The site on this TusA family sulfurtransferase, from a Candidatus Rokubacteria bacterium, poses a problem of mixed chemistry. An exposed strand offers backbone hydrogen bonds and nonpolar side chains, but these lie among acidic residues with arginines nearby. A binder has to cover the nonpolar surface while accommodating charges of both signs.

Target sequence: MPGADLKLDCVGLFCPMPVLKTREAMRRLEPGQILEMTSDDPASEADVRSWTTRTGNELMEIDRNGATFRFLIRKAR

Starting antibody Fv: VH: QVQLQQSGAELVKPGASVKLSCKASGYGSEYLLMYWVKQRPGQGLEWIGEINSQSGKTNFNEKFKSKATLTVDKSSSTAYMQLSSLTSEDSAVYYCTRGSRFDYWGQGTLVTVSA VL: DIQMTQSPASLSVSVGETVTITCRASENIGDSLAWYQQKQGKSPQLLVYAASNLADGVPSRFSGSGSGTQYSLKINSLQSEDFGSYYCQHSYDIVRTFGGGTKLEIK

Computed backbone of the complex, before any changes:
Amino acid sequence: MPGADLKLDCVGLFCPMPVLKTREAMRRLEPGQILEMTSDDPASEADVRSWTTRTGNELMEIDRNGATFRFLIRKAR
Amino acid sequence: QVQLQQSGAELVKPGASVKLSCKASGYGSEYLLMYWVKQRPGQGLEWIGEINSQSGKTNFNEKFKSKATLTVDKSSSTAYMQLSSLTSEDSAVYYCTRGSRFDYWGQGTLVTVSA
Amino acid sequence: DIQMTQSPASLSVSVGETVTITCRASENIGDSLAWYQQKQGKSPQLLVYAASNLADGVPSRFSGSGSGTQYSLKINSLQSEDFGSYYCQHSYDIVRTFGGGTKLEIK
Repeated sequence: MPGADLKLDCVGLFCPMPVLKTREAMRRLEPGQILEMTSDDPASEADVRSWTTRTGNELMEIDRNGATFRFLIRKAR
Repeated sequence: QVQLQQSGAELVKPGASVKLSCKASGYGSEYLLMYWVKQRPGQGLEWIGEINSQSGKTNFNEKFKSKATLTVDKSSSTAYMQLSSLTSEDSAVYYCTRGSRFDYWGQGTLVTVSA
Repeated sequence: DIQMTQSPASLSVSVGETVTITCRASENIGDSLAWYQQKQGKSPQLLVYAASNLADGVPSRFSGSGSGTQYSLKINSLQSEDFGSYYCQHSYDIVRTFGGGTKLEIK
């Protein structure tokens, strides 16, 4: 798996759970480290963009495969 | 399926500035970071820096922080790098690249600084 | 910044030989190491990521290995299309550094 220091599987969870779990997982990372989060909640793209914008964490990549999203998010300082 | 098209070669005088472009196209994954790399003739690769198209945030190799300015135009999917106060040391091919593993590379833009 | 020391700087070899290129990081980079191939006149291309994973479409004669501060790229049974330059790069920090490169030439 490219470039992730931690993987978080949120498939089957709905708003707000994928972002809440993302926030929890980020506490386990040091600045500059990368989280991979997967979700099949249609709201996740908008929620992740909003959350990264508000917190300053950097959304690096969004992949789609069918109904599933894969996000790469780098922890801010 | 991601393609990066860079602007054409530049011949410029010392002390001038140049603005290079990198237009992204293609479908599939969304990459929010654009990276820039320098390669002097016959020499190796140097990472210049990156820009996030969502936030506008940049990170640089310190060597290039006062030399390069990175911007993006989201409406045209084009990233730009301006190089200022050019010297012969800036003569190089400049690449843009995308993906956290540098999965996709532009064709490069040759910049020649000649007195 | 983390420095990457790559060796050798150049090799003159024949088709069919086995080649090993090494890269040493100035500190532990946790397998956050990639290898790139650059053919003459072309852009670099990803060969290996995370020290040992082959990128899609890369022939199995290429392999990456190593950990901590010491990493290697091995090319078994060299083919004519393998000549060019090879670079390691760490992605352990936000600021990335490349090794100095290895030029692989036909003997």

HC and LC mark the binder's heavy and light chains, and numbering is sequential along each chain. Structures and outcomes are computed rather than measured, with each effect drawn from a comparison of predicted complexes. Each design modifies the working design, the best so far. At the start, CDR-H1 lies along the strand, with HC Glu30 and Leu32 pairing backbone to backbone with target Ile62 and Met60.

The first design combines HC Ser29Phe in CDR-H1 with LC Tyr49Phe in the framework. The serine hydrogen-bonds to target Asp63, and the tyrosine rests on target Pro2. With both mutations, the binder is predicted to bind far less tightly, and neither is kept. No reliable pose emerges, so the loss cannot be traced to particular contacts.

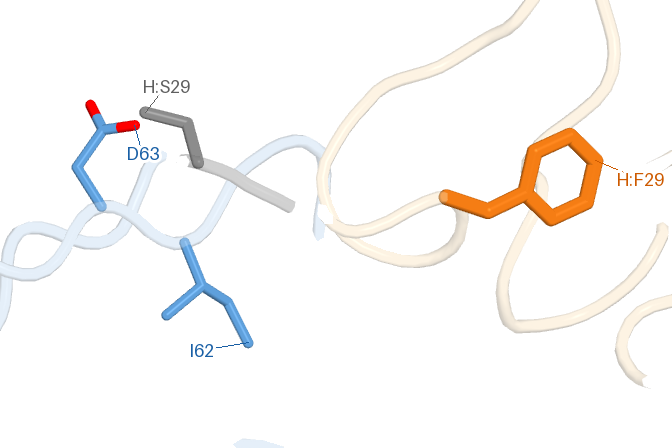
HC Ser29Phe is overlaid on the earlier pose near target Ile62 and Asp63, with the old side chain gray, the new one orange and target residues blue. Throughout, dashed lines are the polar contacts of just the one model drawn; a bond that most other predictions lack is treated as absent in the text.

HC Asn59Pro in CDR-H2 is paired with HC Arg101Leu in CDR-H3. The asparagine grazes target Glu58, Arg74 and Arg77, while the arginine lies against target Pro2. Set against the working design, the variant is a predicted equivalent binder and is not adopted. The proline makes no lasting contact, and the leucine covers target Pro2 and Gly3. New contacts from HC Ser55 to target Glu58 and from LC Ile94 to target Arg77 bring no net benefit.

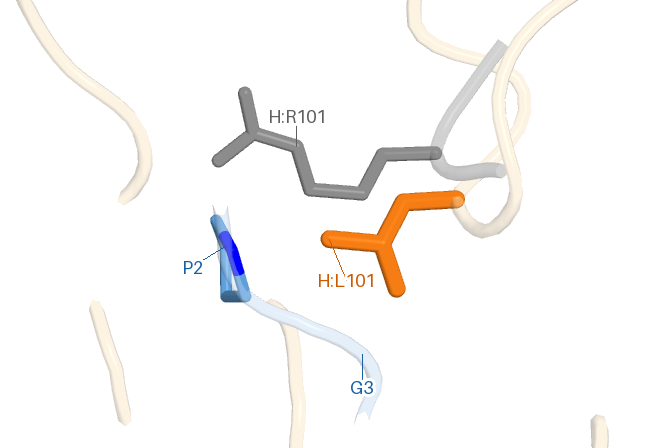
HC Arg101Leu is shown with target Pro2 and Gly3.

HC Arg101Tyr replaces the same arginine on target Pro2. Modelled binding holds steady, so arginine stays. The ring meets target Gly3 and LC Tyr49 reaches target Met1, but HC Ser100 loses its backbone hydrogen bond to target Glu61. The gains and losses may cancel.

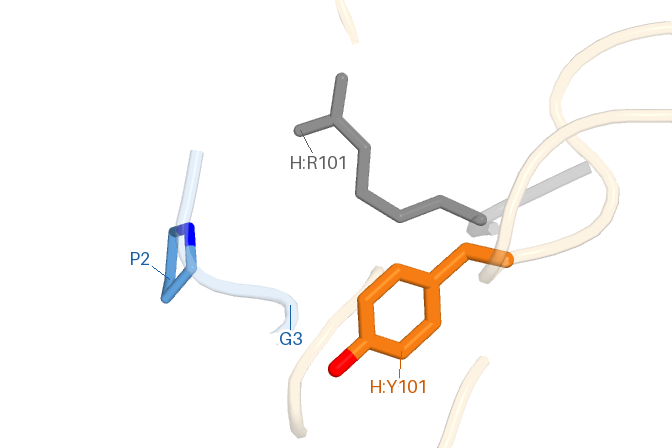
HC Arg101Tyr is shown with target Pro2 and Gly3.

HC Ser100Ala alters a CDR-H3 serine that hydrogen-bonds to target Glu61 through both backbone and side chain. With this mutation, the binder is predicted to bind more tightly, and it becomes the working design. Alanine keeps the backbone bond and packs against target Pro2. The hydroxyl's bond may not have repaid the cost of removing it from water.

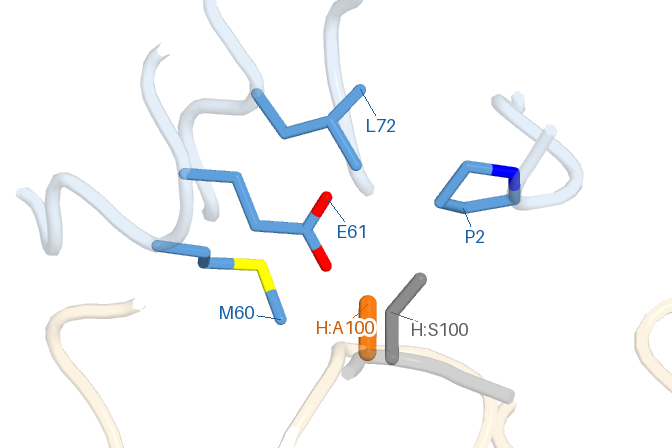
HC Ser100Ala is shown with target Pro2, Met60, Glu61 and Leu72.

LC Tyr92Leu changes a CDR-L3 residue that only brushes target Gly32 and Gln33. The variant is computed to match the working design and is set aside. Leucine still skims target Gly32, which suggests that the ring contributes little at this edge.

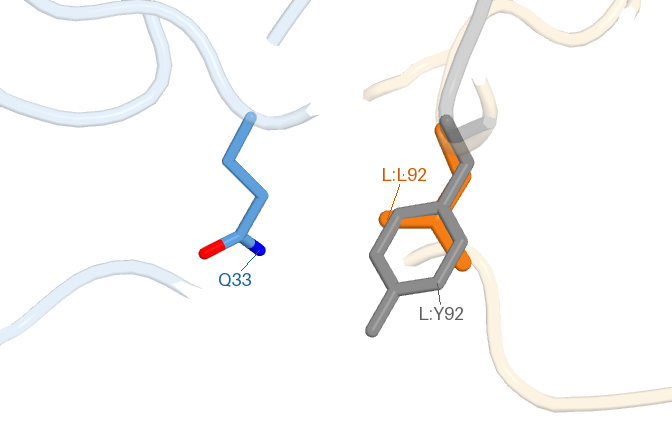
LC Tyr92Leu is shown with target Gln33.

HC Gln54Arg replaces a CDR-H2 glutamine that hydrogen-bonds to Thr52 on the target's helix. Predicted binding drops, and glutamine is retained. Arginine bonds to target Thr52, Thr53 and the backbone of Arg49, but it also sits near that arginine's positive charge, and HC Lys57 loses its salt bridge to target Glu58. These electrostatic costs probably outweigh the added hydrogen bonds.

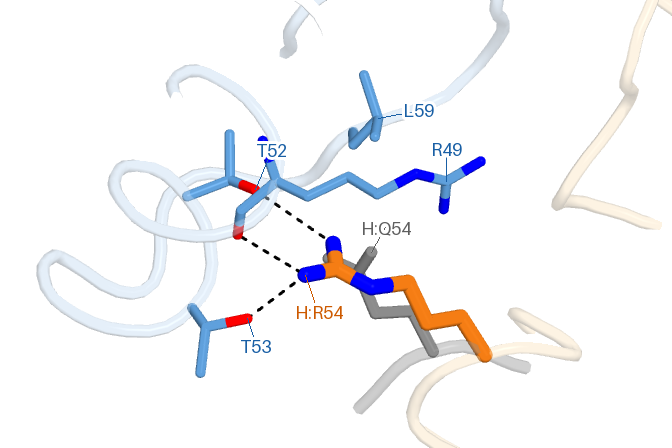
HC Gln54Arg is shown with target Arg49, Thr52, Thr53 and Leu59.

HC Ser29Asp exchanges the serine that touches and hydrogen-bonds to target Asp63. With aspartate, the binder is expected to bind far less tightly, and the mutation is dropped. The complex has no dependable pose, but repulsion between neighboring carboxylates is a plausible cause.

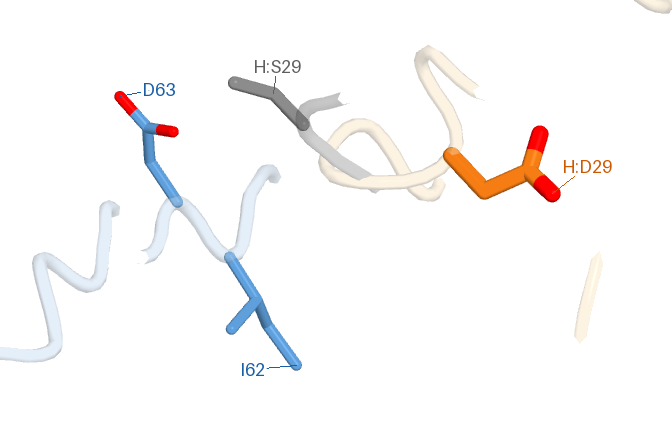
HC Ser29Asp is overlaid on the earlier pose near target Ile62 and Asp63.

HC Leu33Tyr in CDR-H1 comes with LC Ile94Ala in CDR-L3. The leucine sits on target Met60, and the isoleucine on target Gly32 and Arg74. The variant is a much weaker predicted binder than the working design and is discarded. Tyrosine keeps contact with target Met60 and hydrogen-bonds to Glu58, while alanine scarcely reaches Arg74. HC Asn52 and Gln54 lose their hydrogen bonds to target Leu59 and Thr52. The larger ring may displace CDR-H2, the smaller alanine may give up useful packing, or both.

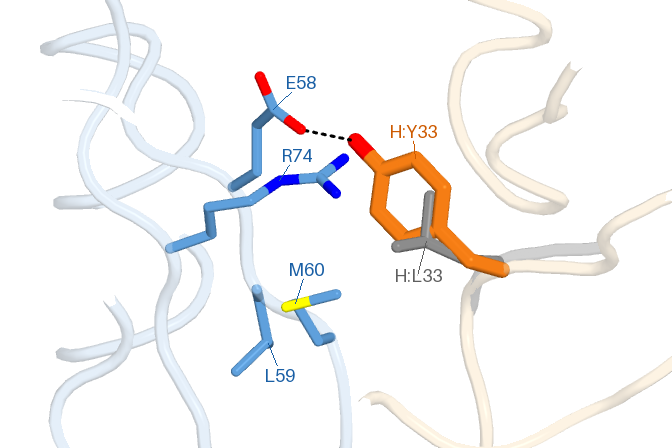
HC Leu33Tyr is shown with target Glu58, Leu59, Met60 and Arg74.

LC Asp93Asn neutralizes a CDR-L3 residue with no persistent target contact. Computed binding is about unchanged, and aspartate stays. Asparagine only grazes target Gly32, so the charge here seems to matter little.

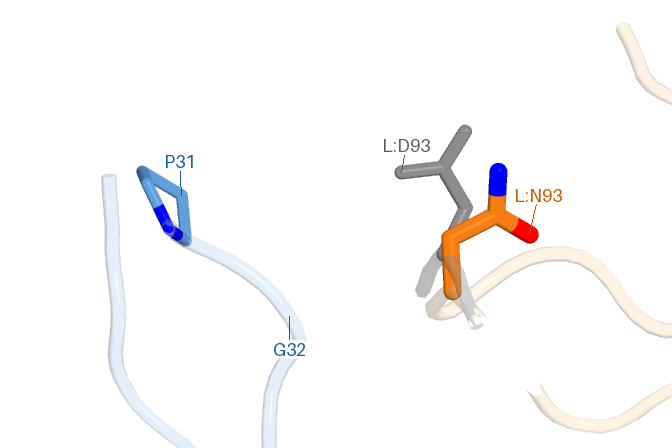
LC Asp93Asn is shown with target Pro31 and Gly32.

HC Tyr35Val shortens a CDR-H1 residue in light contact with target Met60. With valine, the binder is predicted to bind less tightly, so tyrosine remains. Valine makes no stable contact. Losing so faint a touch hardly explains the result, and the ring may instead support the surrounding loops.

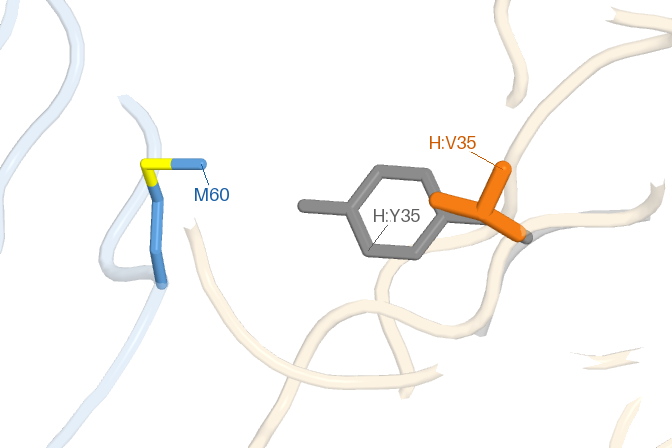
HC Tyr35Val is shown with target Met60.

HC Gly99Tyr adds a side chain in CDR-H3, where glycine just reaches target Glu61. Against the working design, the variant is a far weaker modelled binder and is not kept. No trustworthy pose is found. The ring may lack room, or the loop may need a backbone shape that favors glycine.

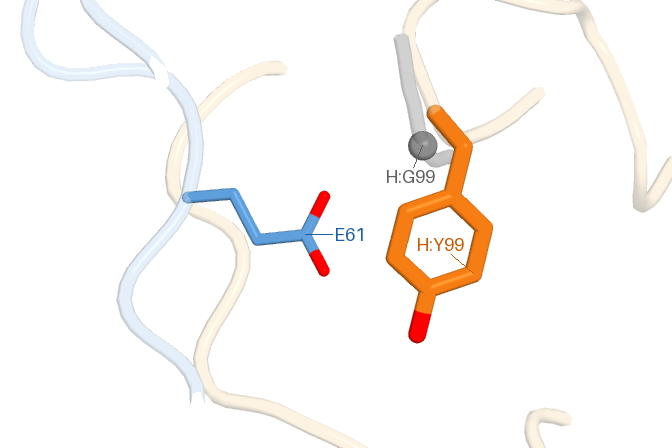
HC Gly99Tyr is shown with target Glu61.

HC Arg101Glu reverses the charge of a residue that now lies against target Met1 and Pro2. Predicted binding stays level, and the working design is unchanged. Glutamate touches target Pro2 and hydrogen-bonds to the backbone of Gly3, suggesting that this contact does not depend on charge.

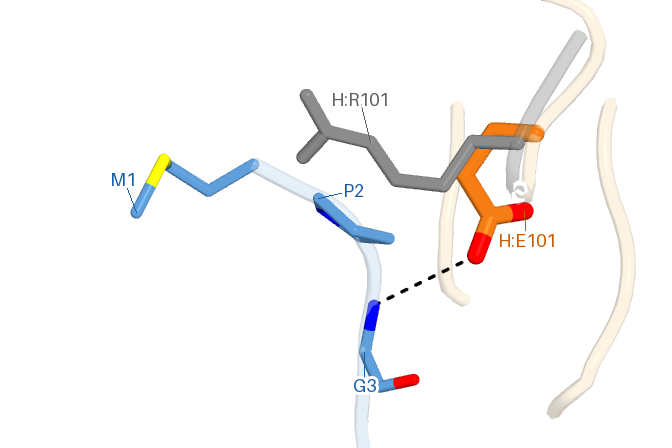
HC Arg101Glu is shown with target Met1, Pro2 and Gly3.

HC Leu33Ile and HC Arg101Val together alter the leucine on target Met60 and the arginine on target Met1 and Pro2. With the pair, the binder is predicted to bind more tightly, and both are carried forward. Isoleucine holds target Met60, and valine holds Pro2. HC Glu30 gains a salt bridge to target Arg64, and HC Asp103 moves away from the like charge of target Glu61, although HC Ala100 loses its backbone bond there. The branched side chains may seat the loops more favorably, but neither can be credited alone.

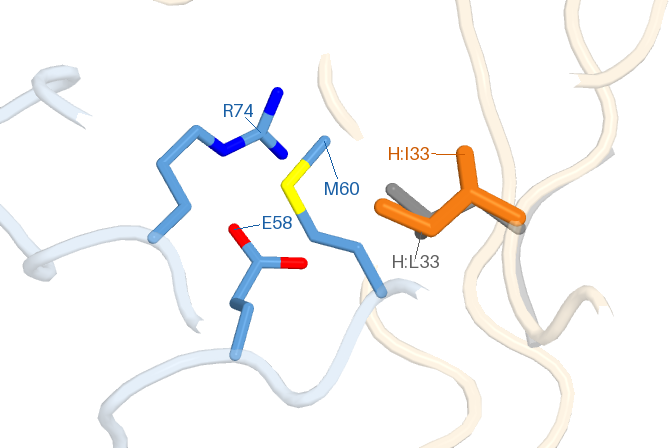
HC Leu33Ile is shown with target Glu58, Met60 and Arg74.

HC Glu30Leu and HC Leu32Lys change the residues that pair with the target strand. The glutamate forms salt bridges with target Arg49 and Arg64, and the leucine covers target Leu59, Met60 and Glu61. The variant is a far weaker predicted binder than the working design and is rejected. Backbone pairing survives, but the salt bridges vanish, lysine lies near the positive target Arg49, and HC Ser29 releases target Asp63. Lost attraction and new repulsion could both contribute.

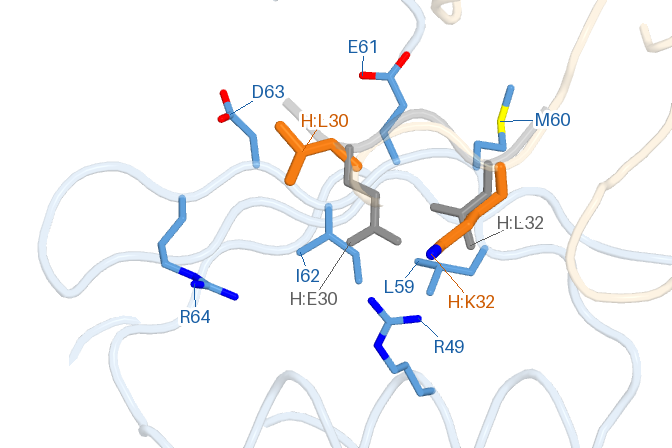
HC Leu32Lys and Glu30Leu are shown with target Arg49 and Leu59 through Arg64.

HC Ser29Val replaces a serine that now touches target Glu61 and Asp63 and hydrogen-bonds to the latter. Modelled binding rises, and valine joins the working design. It packs against both residues without the hydrogen bond, and HC Ala100 regains its backbone bond to target Glu61. A compact, neutral side chain seems to suit this spot, where aspartate would be repelled and phenylalanine may be too large.

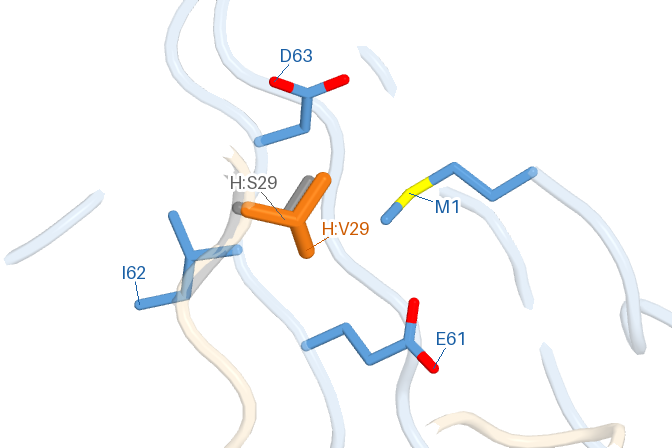
HC Ser29Val is shown with target Met1, Glu61, Ile62 and Asp63.

HC Gly99Phe substitutes for the glycine that brushes target Glu61. With phenylalanine, the binder is predicted to bind far less tightly, and glycine stays. The ring finds no steady partner, while hydrogen bonds from HC Asn59 to target Glu58 and from HC Ala100 to target Glu61 disappear. As with tyrosine, added bulk probably disturbs the loop.

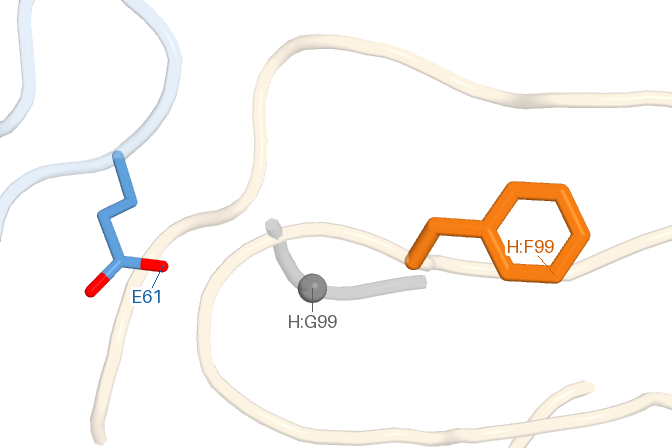
HC Gly99Phe is shown with target Glu61.

HC Ile33Pro is combined with LC Val95Thr in CDR-L3. The isoleucine rests on target Met60, and the valine has no regular target contact. The variant is computed to be a far weaker binder than the working design and is not adopted. It yields no reliable pose. Proline may distort the CDR-H1 backbone beside the strand pairing, though its effect is not isolated.

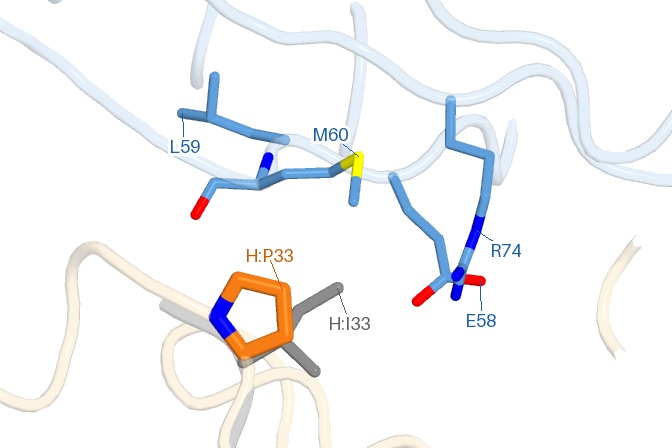
HC Ile33Pro is overlaid on the earlier pose near target Glu58, Leu59, Met60 and Arg74.

The best design overall carries HC Ser29Val, Leu33Ile, Ser100Ala and Arg101Val. It has a confidently modelled interface and is predicted to bind far better than the starting design.

Final sequence: VH: QVQLQQSGAELVKPGASVKLSCKASGYGVEYLIMYWVKQRPGQGLEWIGEINSQSGKTNFNEKFKSKATLTVDKSSSTAYMQLSSLTSEDSAVYYCTRGAVFDYWGQGTLVTVSA VL: DIQMTQSPASLSVSVGETVTITCRASENIGDSLAWYQQKQGKSPQLLVYAASNLADGVPSRFSGSGSGTQYSLKINSLQSEDFGSYYCQHSYDIVRTFGGGTKLEIK

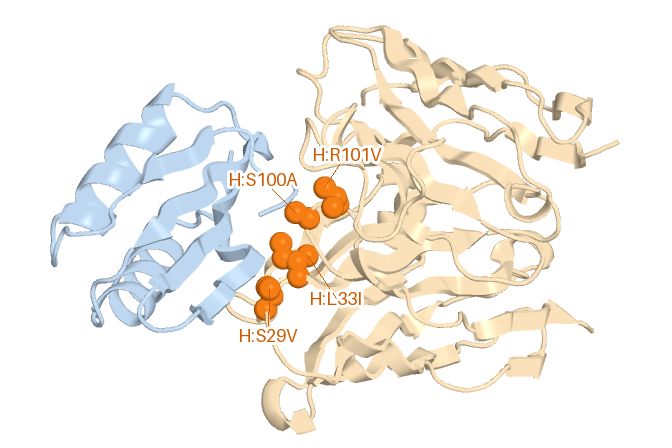
The final complex is shown with the target pale blue, the binder pale orange and the mutated side chains as orange spheres.

The predictions favor a binder whose CDR-H1 pairs with the backbone of target Met60 and Ile62. That loop does best with compact, neutral valine at HC 29, glutamate at HC 30 to reach target Arg49 and Arg64, and aliphatic residues at HC 32 and 33 over target Met60. Tyrosine is preferred to valine at HC 35. In CDR-H2, neutral HC Gln54 suits the target helix, while HC Glu50 and Lys57, neither of them varied, form salt bridges with target Arg74 and Glu58. CDR-H3 favors small residues, glycine at HC 99 and alanine at HC 100, whereas HC 101 tolerates varied chemistry near target Pro2. LC Ile94 supplies packing at the edge, and LC 92 and 93 appear permissive.

The predictions disfavor an acid beside target Asp63, positive charges near target Arg49 and aromatic rings at HC 99. On the less certain evidence of paired mutations, they also disfavor bulk at HC 29 and tyrosine or proline at HC 33. At this site, close fit and compatible charge appear to count for more than extra side-chain hydrogen bonds.